An arginine juts from a helix of the target, a putative bacterial tRNA (cytidine(34)-2'-O)-methyltransferase, with a second arginine one turn away and a phenylalanine-bearing loop nearby.

Target sequence: MEVVLFEPEIPANAGNVARTCVATGSKLTLIEPLGFFLSNRMLKRSGLDYWDKLDYQTKPDLESYLTAQKRPVYFFSSKATKSYTEIPFSDDDIYVFGSETKGLPPYLFDNYSERFYTLFQKKAVRCLNLSNTVAIVLYESWKHRDFC

Starting minibinder, 94 residues: SELERIAAAFADFARNYDNLTPKERFDILGDIYLDLIDAAEHQYERGEISYAEFVDAAEAYLETLIEGVSKIDKKLAKKVKNNADFLIDILRSQ

Folding the sequences together gives this model.
Amino acid sequence: MEVVLFEPEIPANAGNVARTCVATGSKLTLIEPLGFFLSNRMLKRSGLDYWDKLDYQTKPDLESYLTAQKRPVYFFSSKATKSYTEIPFSDDDIYVFGSETKGLPPYLFDNYSERFYTLFQKKAVRCLNLSNTVAIVLYESWKHRDFC
Amino acid sequence: SELERIAAAFADFARNYDNLTPKERFDILGDIYLDLIDAAEHQYERGEISYAEFVDAAEAYLETLIEGVSKIDKKLAKKVKNNADFLIDILRSQ
Repeated sequence: MEVVLFEPEIPANAGNVARTCVATGSKLTLIEPLGFFLSNRMLKRSGLDYWDKLDYQTKPDLESYLTAQKRPVYFFSSKATKSYTEIPFSDDDIYVFGSETKGLPPYLFDNYSERFYTLFQKKAVRCLNLSNTVAIVLYESWKHRDFC
Repeated sequence: SELERIAAAFADFARNYDNLTPKERFDILGDIYLDLIDAAEHQYERGEISYAEFVDAAEAYLETLIEGVSKIDKKLAKKVKNNADFLIDILRSQ
């Protein structure tokens, strides 16, 4: 499994995503620009030292990275109408999440709407935290392989 | 001493500032203020200041770092601020 974060803004969210990726054996890709620094002594002091145990990378461009991939790609947005539970989960899936304030670039929905999924909410006033959404998706995917 | 080394580093930084690239300015300034925070933590560990005094010092150092970085690059200063706010929230929760 791989998680791709598009232009993540908040260190706490990225740190929690990283922790979940380590726990689930998932790869993490961060698409620049980031709203924070990864290799800074400040990050390590903030308890983001899980990055040492993580298979992670940064990439300058989302589209260039994804077009190089041969694996299934699924996008997450509150604008999508399909539940994340409808994903035909496999071990080599790529799960793509938008930035905390801007989400994903609008052209992705226009061009790849069939690959867009959401987590349903009873109240649509406020989106779930990025790290919670990633954790739910990763554990659902892992469950489909009986946590193996 | 640790503070004497940091003061010397800051004096050298000030003397050479105009000859440094923006990246060099950012890296050196960041190291100086993180070293100051480490020094305050060591004072706390030696019992010379309270934990609350250490956190207050760290916050003040980070605010000054953010101001210095903003004179180099405002986008970098915003990124530093995001890291700094998270660090202080963690320290005050302990």

Every structure and outcome here reflects a computational model's view of the interface, not a laboratory measurement.

Initially, binder helix 2 faces target Arg41 and Arg45, while helix 4 runs from the target's Phe37 loop toward Pro11, Met42 and Ser46. Each candidate changes the binder and is compared with the reference, the best design so far.

## Candidate 1

Problem: How is Val80Asn + Phe86Tyr predicted to fare against the reference?

Solution: It fares worse. Binder Val80 rests on target Phe37, and binder Phe86 on target Pro11, Ala12, Ser46 and Leu48; the candidate cannot be placed reliably. Added polarity may suit these largely nonpolar contacts poorly, though neither change is tested alone.

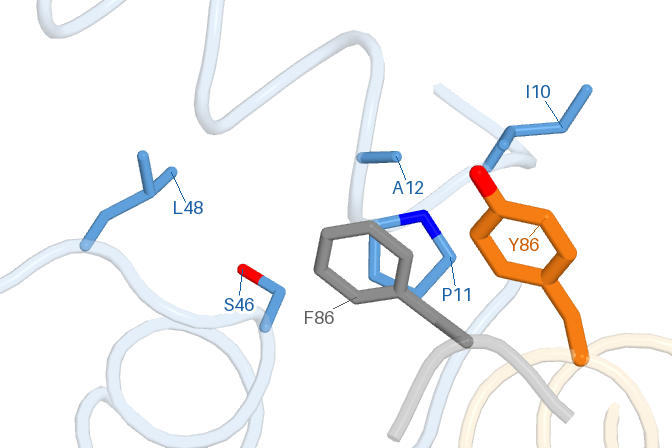
Phe86Tyr near target Pro11, Ala12 and Ser46, with the old side chain gray, the new one orange and target residues blue. Each close-up shows one of several predicted models, with close polar atoms joined by dashes; the text follows the consensus of the predictions, so the two can differ.

## Candidate 2

Problem: Is His42Arg predicted to be harmful or helpful?

Solution: Harmful, apparently. Binder His42 has no consistent target partner, and the candidate's placement is uncertain, so contacts do not explain the result.

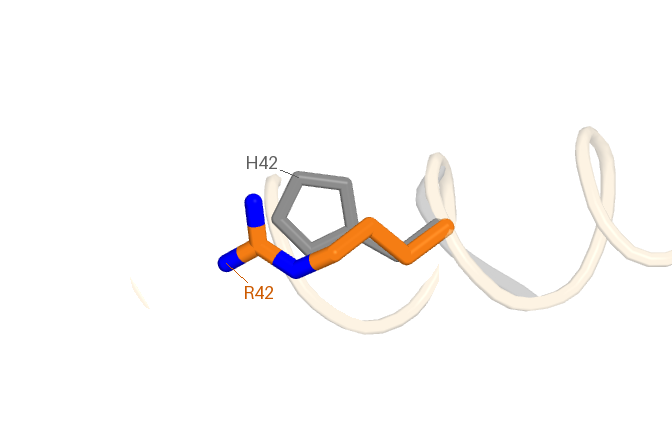
His42Arg overlaid on the reference pose, with no target residue close enough to draw.

## Candidate 3

Problem: Predicted gain, loss or no change from Asp38Gln + Phe54Tyr?

Solution: Loss. Binder Asp38 forms salt bridges with target Arg41 and Arg45, and binder Phe54 grazes the latter. No dependable arrangement emerges afterward. Removing the negative charge is a plausible cause, but Phe54Tyr may contribute.

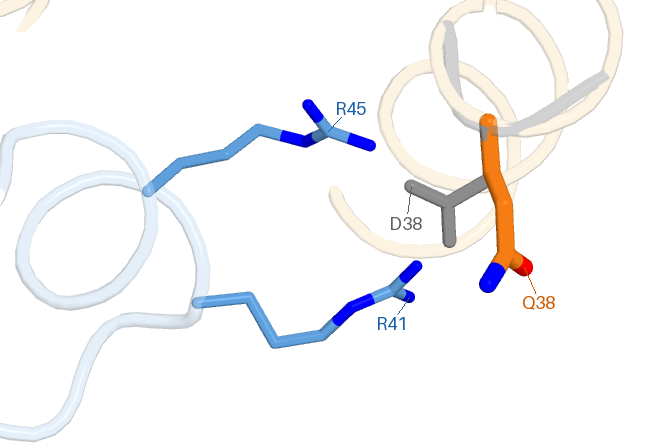
Asp38Gln overlaid on the reference pose beside target Arg41 and Arg45.

## Candidate 4

Problem: Does Leu34Met + Glu41Ile cost us any predicted binding?

Solution: Yes, modelled binding weakens. Binder Leu34 leans on target Arg41, and binder Glu41 pairs with target Arg45. The candidate's docking is unresolved. Isoleucine cannot form a salt bridge and methionine is more flexible than leucine; either could matter.

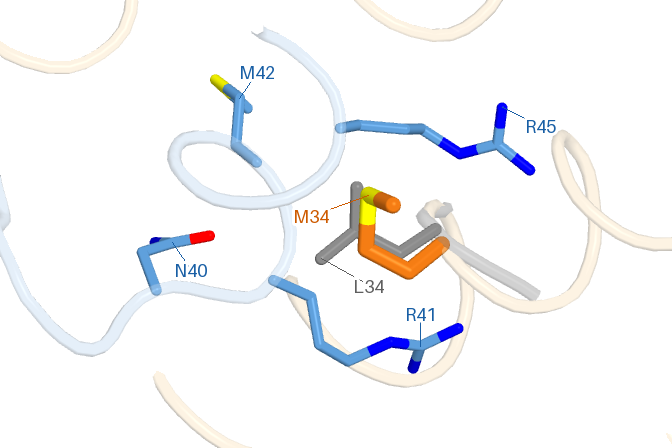
Leu34Met overlaid on the reference pose near target Arg41, Met42 and Arg45.

## Candidate 5

Problem: How does Glu41Trp fare in the prediction?

Solution: It fares worse. A bulky, neutral ring replaces the acid paired with target Arg45, and the binder finds no clear seat. Both replacements at this position remove the charge, suggesting that it matters.

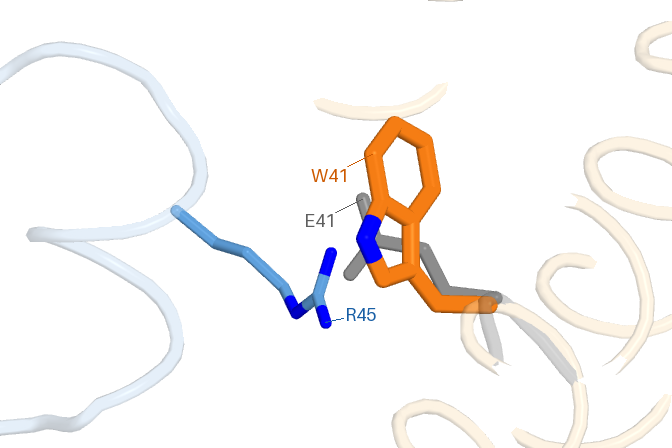
Glu41Trp overlaid on the reference pose beside target Arg45.

## Candidate 6

Problem: Is Asp35Glu + Leu87His harmful or helpful in the model?

Solution: Harmful, apparently. Binder Asp35 pairs with target Arg41, and binder Leu87 nestles against target Met42 and Arg45. The new contacts are uncertain. A polar ring may fit leucine's spot badly, although the changes are not separated here.

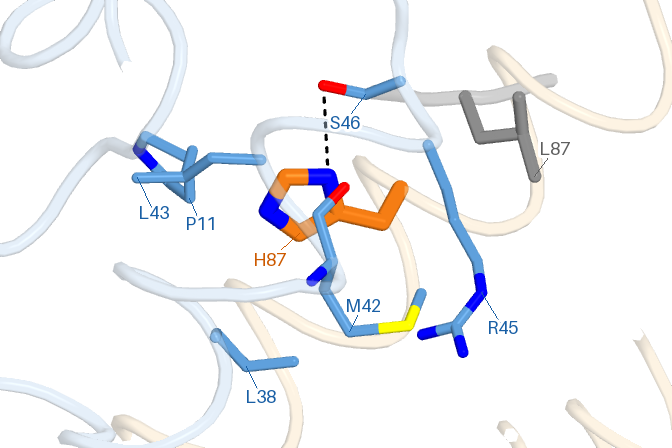
Leu87His near target Met42, Arg45 and Ser46.

## Candidate 7

Problem: Computed gain, loss or no change from Asp38Glu?

Solution: Loss. The salt bridges to target Arg41 and Arg45 give way to an ill-defined complex. Glutamate keeps the charge but adds a methylene group, so the acid's exact reach probably matters.

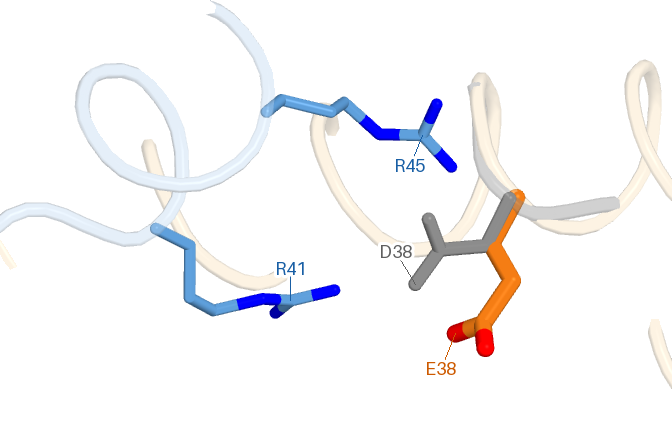
Asp38Glu overlaid on the reference pose beside target Arg41 and Arg45.

## Candidate 8

Problem: Does Tyr33Met + Asp35Glu cost us any predicted binding?

Solution: No, predicted binding improves greatly, and both changes enter the reference. Binder Tyr33 has no regular partner, whereas Met33 brushes target Phe37. Binder Glu35 only grazes target Arg41, giving up Asp35's salt bridge.

The binder also shifts: its Phe26 meets target Gly35, its Asp31 loses a salt bridge to target Arg41, and its Phe86 leaves target Leu48. Flexible, nonpolar methionine may allow better seating against the loop, but neither change can take sole credit.

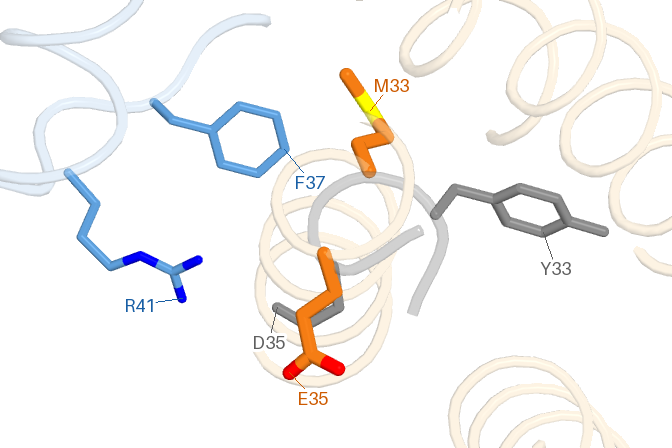
Tyr33Met + Asp35Glu near target Phe37 and Arg41, with the old binder overlaid on the new pose.

## Candidate 9

Problem: How is Phe86His + Leu87Phe expected to fare?

Solution: It fares far worse. Binder Phe86 covers target Pro11, Ala12 and Ser46, beside binder Leu87 on target Met42 and Arg45. The candidate has no trustworthy placement. Greater polarity at 86, extra bulk at 87, or both may disrupt this patch.

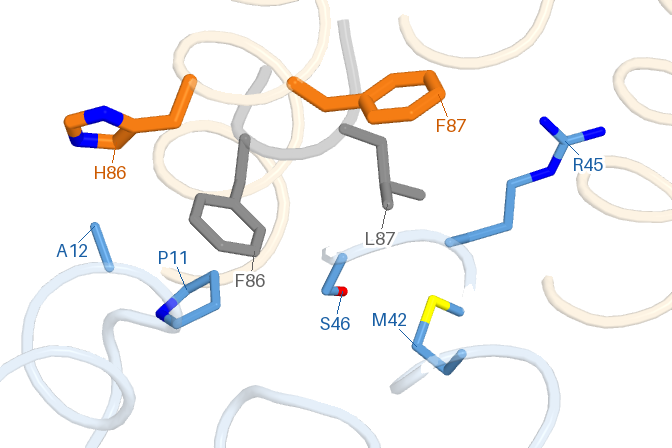
Phe86His + Leu87Phe overlaid on the reference pose near target Pro11, Ala12, Met42 and Arg45.

## Candidate 10

Problem: Is Ile90Ser predicted to be harmful or helpful?

Solution: Very harmful, apparently. Binder Ile90 only skims target Arg45 and Ser46, yet with serine the complex becomes uncertain. Such light contacts hardly explain so large an effect; perhaps this position needs nonpolar cover.

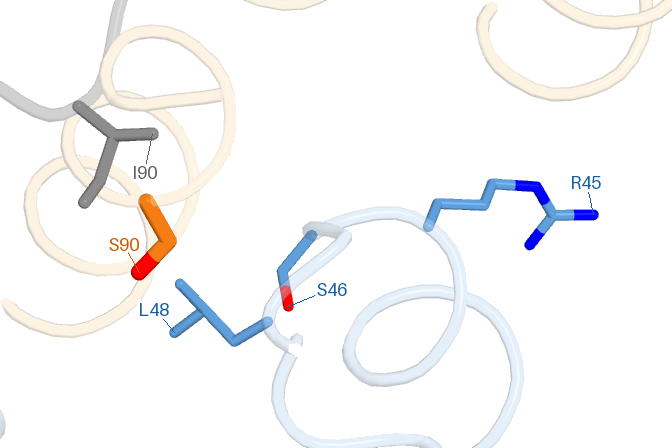
Ile90Ser near target Arg45, Ser46 and Leu48.

## Candidate 11

Problem: Modelled gain, loss or no change from Ile90Val?

Solution: Gain, and Val90 joins the reference. Valine sits against target Ser46, which isoleucine only skims. It may fit more neatly by being one carbon smaller while, unlike serine, remaining nonpolar.

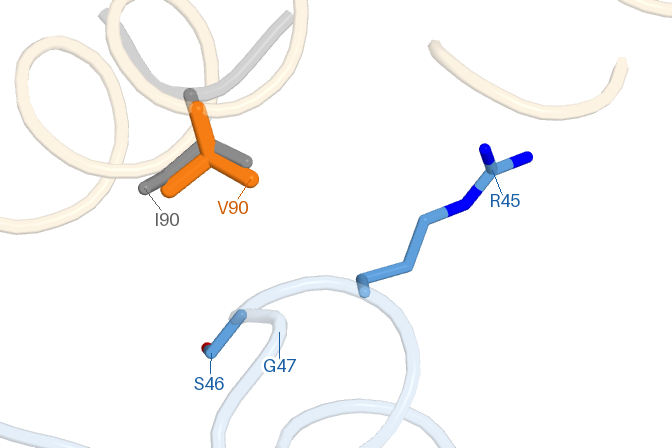
Ile90Val near target Arg45, Ser46 and Gly47.

## Candidate 12

Problem: Does Leu87Phe cost us any computed binding?

Solution: Yes, a great deal. Leucine fits against target Met42 and Arg45, whereas phenylalanine leaves the docking unresolved, probably because its ring is too bulky. This change is therefore damaging even without Phe86His.

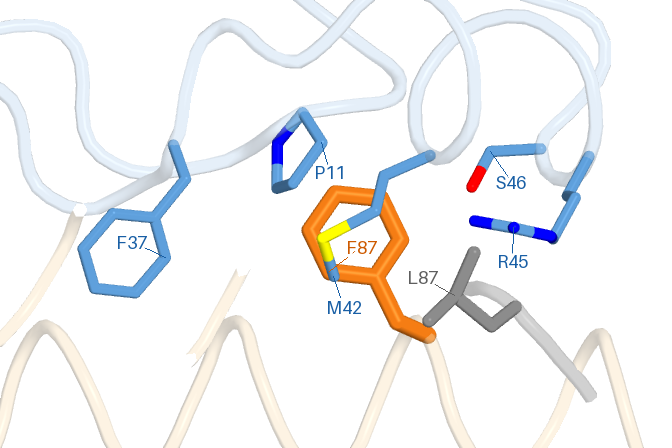
Leu87Phe near target Phe37, Met42 and Arg45.

## Candidate 13

Problem: How does Leu87Ile fare in the model?

Solution: It fares far worse. Isoleucine retains target Met42 but loses Arg45. Packing also disappears between binder Met33 and target Phe37, and between binder Leu34 and target Arg45, both present in the current reference. Since size is unchanged, branching closer to the backbone seems to spoil the fit.

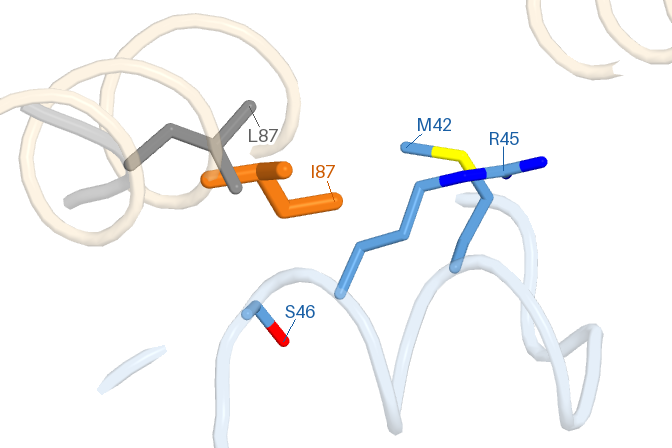
Leu87Ile beside target Met42, Arg45 and Ser46.

## Candidate 14

Problem: Is Asp38Thr + Lys79Arg expected to be harmful or helpful?

Solution: Very harmful, apparently. Binder Thr38 merely brushes target Arg41, replacing salt bridges to both arginines. Binder position 79 trades a faint contact with target Gly35 for one with Pro33. The binder moves, and its Met33 loses its hold on target Phe37. The missing acid is a likely cause, though not isolated.

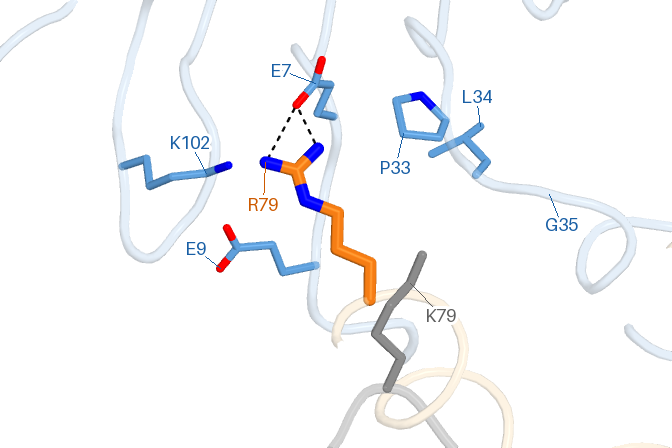
Lys79Arg near target Glu9, Pro33 and Gly35.

## Candidate 15

Problem: Predicted gain, loss or no change from Lys79Ala + Asn82Tyr?

Solution: A large loss. In the reference, binder Lys79 grazes target Gly35 and binder Asn82 lies against target Ile10. The candidate cannot be positioned with confidence. Tyrosine may crowd the loop, but shortening the lysine could also contribute.

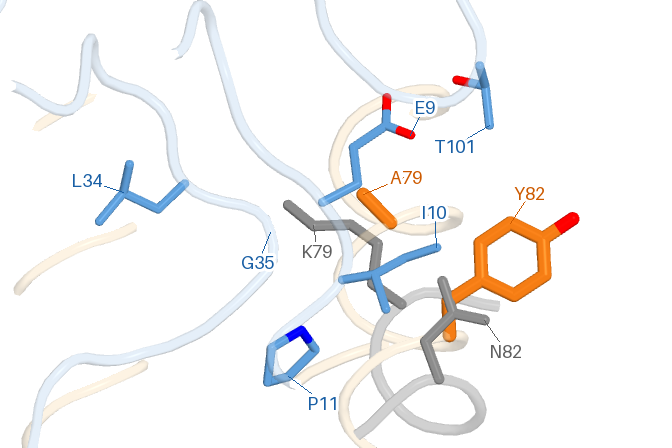
Lys79Ala + Asn82Tyr near target Ile10, Pro11 and Gly35.

## Candidate 16

Problem: Does Met33Leu + Lys79Tyr cost us any modelled binding?

Solution: Yes, it falls sharply. Binder position 33 exchanges packing against target Phe37 for a light touch on Met42. Binder Tyr79 settles on target Glu9 and Gly35, where lysine only brushes the glycine, and binder Leu87 gains target Ser46. These additions may fail to offset losing target Phe37, though the two changes remain entangled.

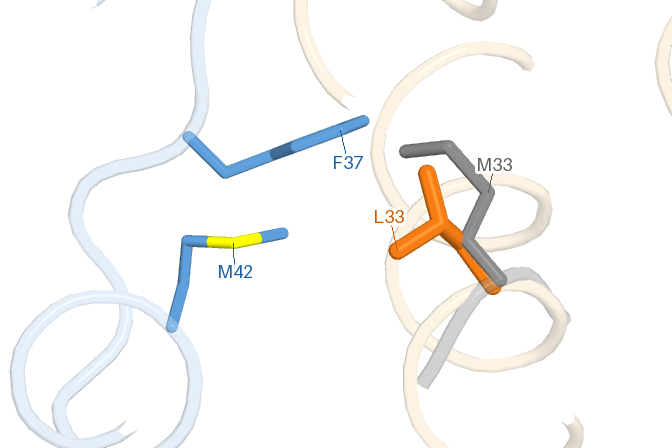
Met33Leu near target Phe37 and Met42.

## Candidate 17

Problem: How is Leu87Ala predicted to fare?

Solution: It fares far worse. No reliable arrangement replaces leucine's contacts with target Met42 and Arg45. Alanine probably leaves a gap; together with histidine, phenylalanine and isoleucine, it suggests a need for leucine's particular shape.

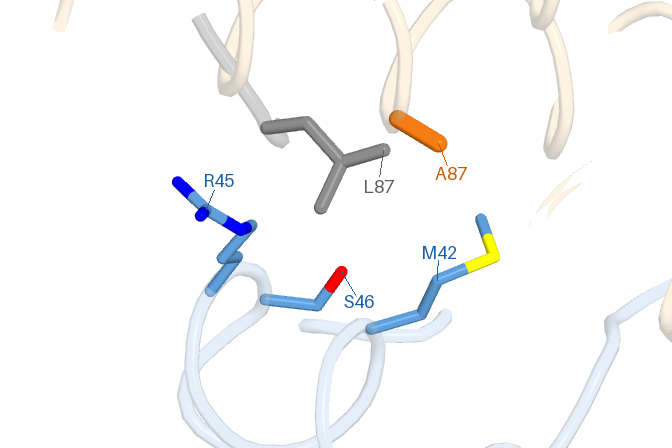
Leu87Ala beside target Met42, Arg45 and Ser46.

## What the predictions favor

The best design carries Tyr33Met + Asp35Glu + Ile90Val, and is predicted to be far better than the start, with a confidently modelled interface.

Final sequence: SELERIAAAFADFARNYDNLTPKERFDILGDIMLELIDAAEHQYERGEISYAEFVDAAEAYLETLIEGVSKIDKKLAKKVKNNADFLIDVLRSQ

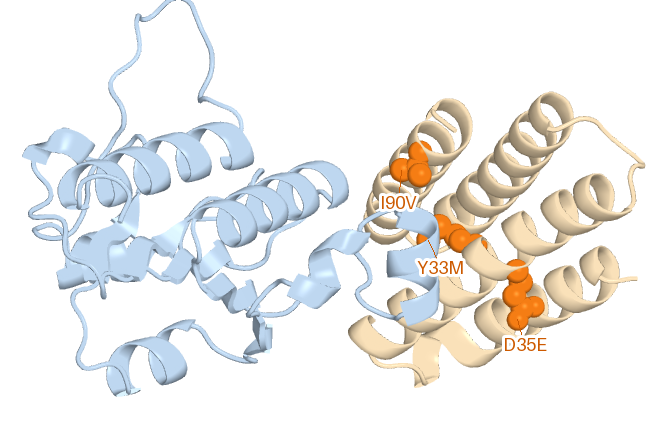
The final complex, with the target pale blue, the binder pale orange and side chains that differ from the start as orange spheres.

On binder helix 2, the predictions favor a short acid, Asp38, reaching target Arg41 and Arg45, and another, Glu41, paired with target Arg45. Binder Leu34 and Ile37 add nonpolar packing on that target helix. Against the target's Phe37 loop, the favored design places hydrophobic Phe26 and Met33, the latter introduced together with Glu35.

On binder helix 4, they favor leucine at 87 against target Met42 and Arg45, and compact, nonpolar valine at 90 against target Ser46. Binder Phe86 covers target Pro11 and Ala12, Asn82 meets target Ile10, and Asn83 hydrogen-bonds to the backbone of target Gly35, though none of these three is tested alone.

The predictions argue against neutralizing the binder's acids at 38 and 41, lengthening Asp38, reshaping Leu87, or placing arginine at 42 or serine at 90. Less certainly, they also discourage more polar rings at 86.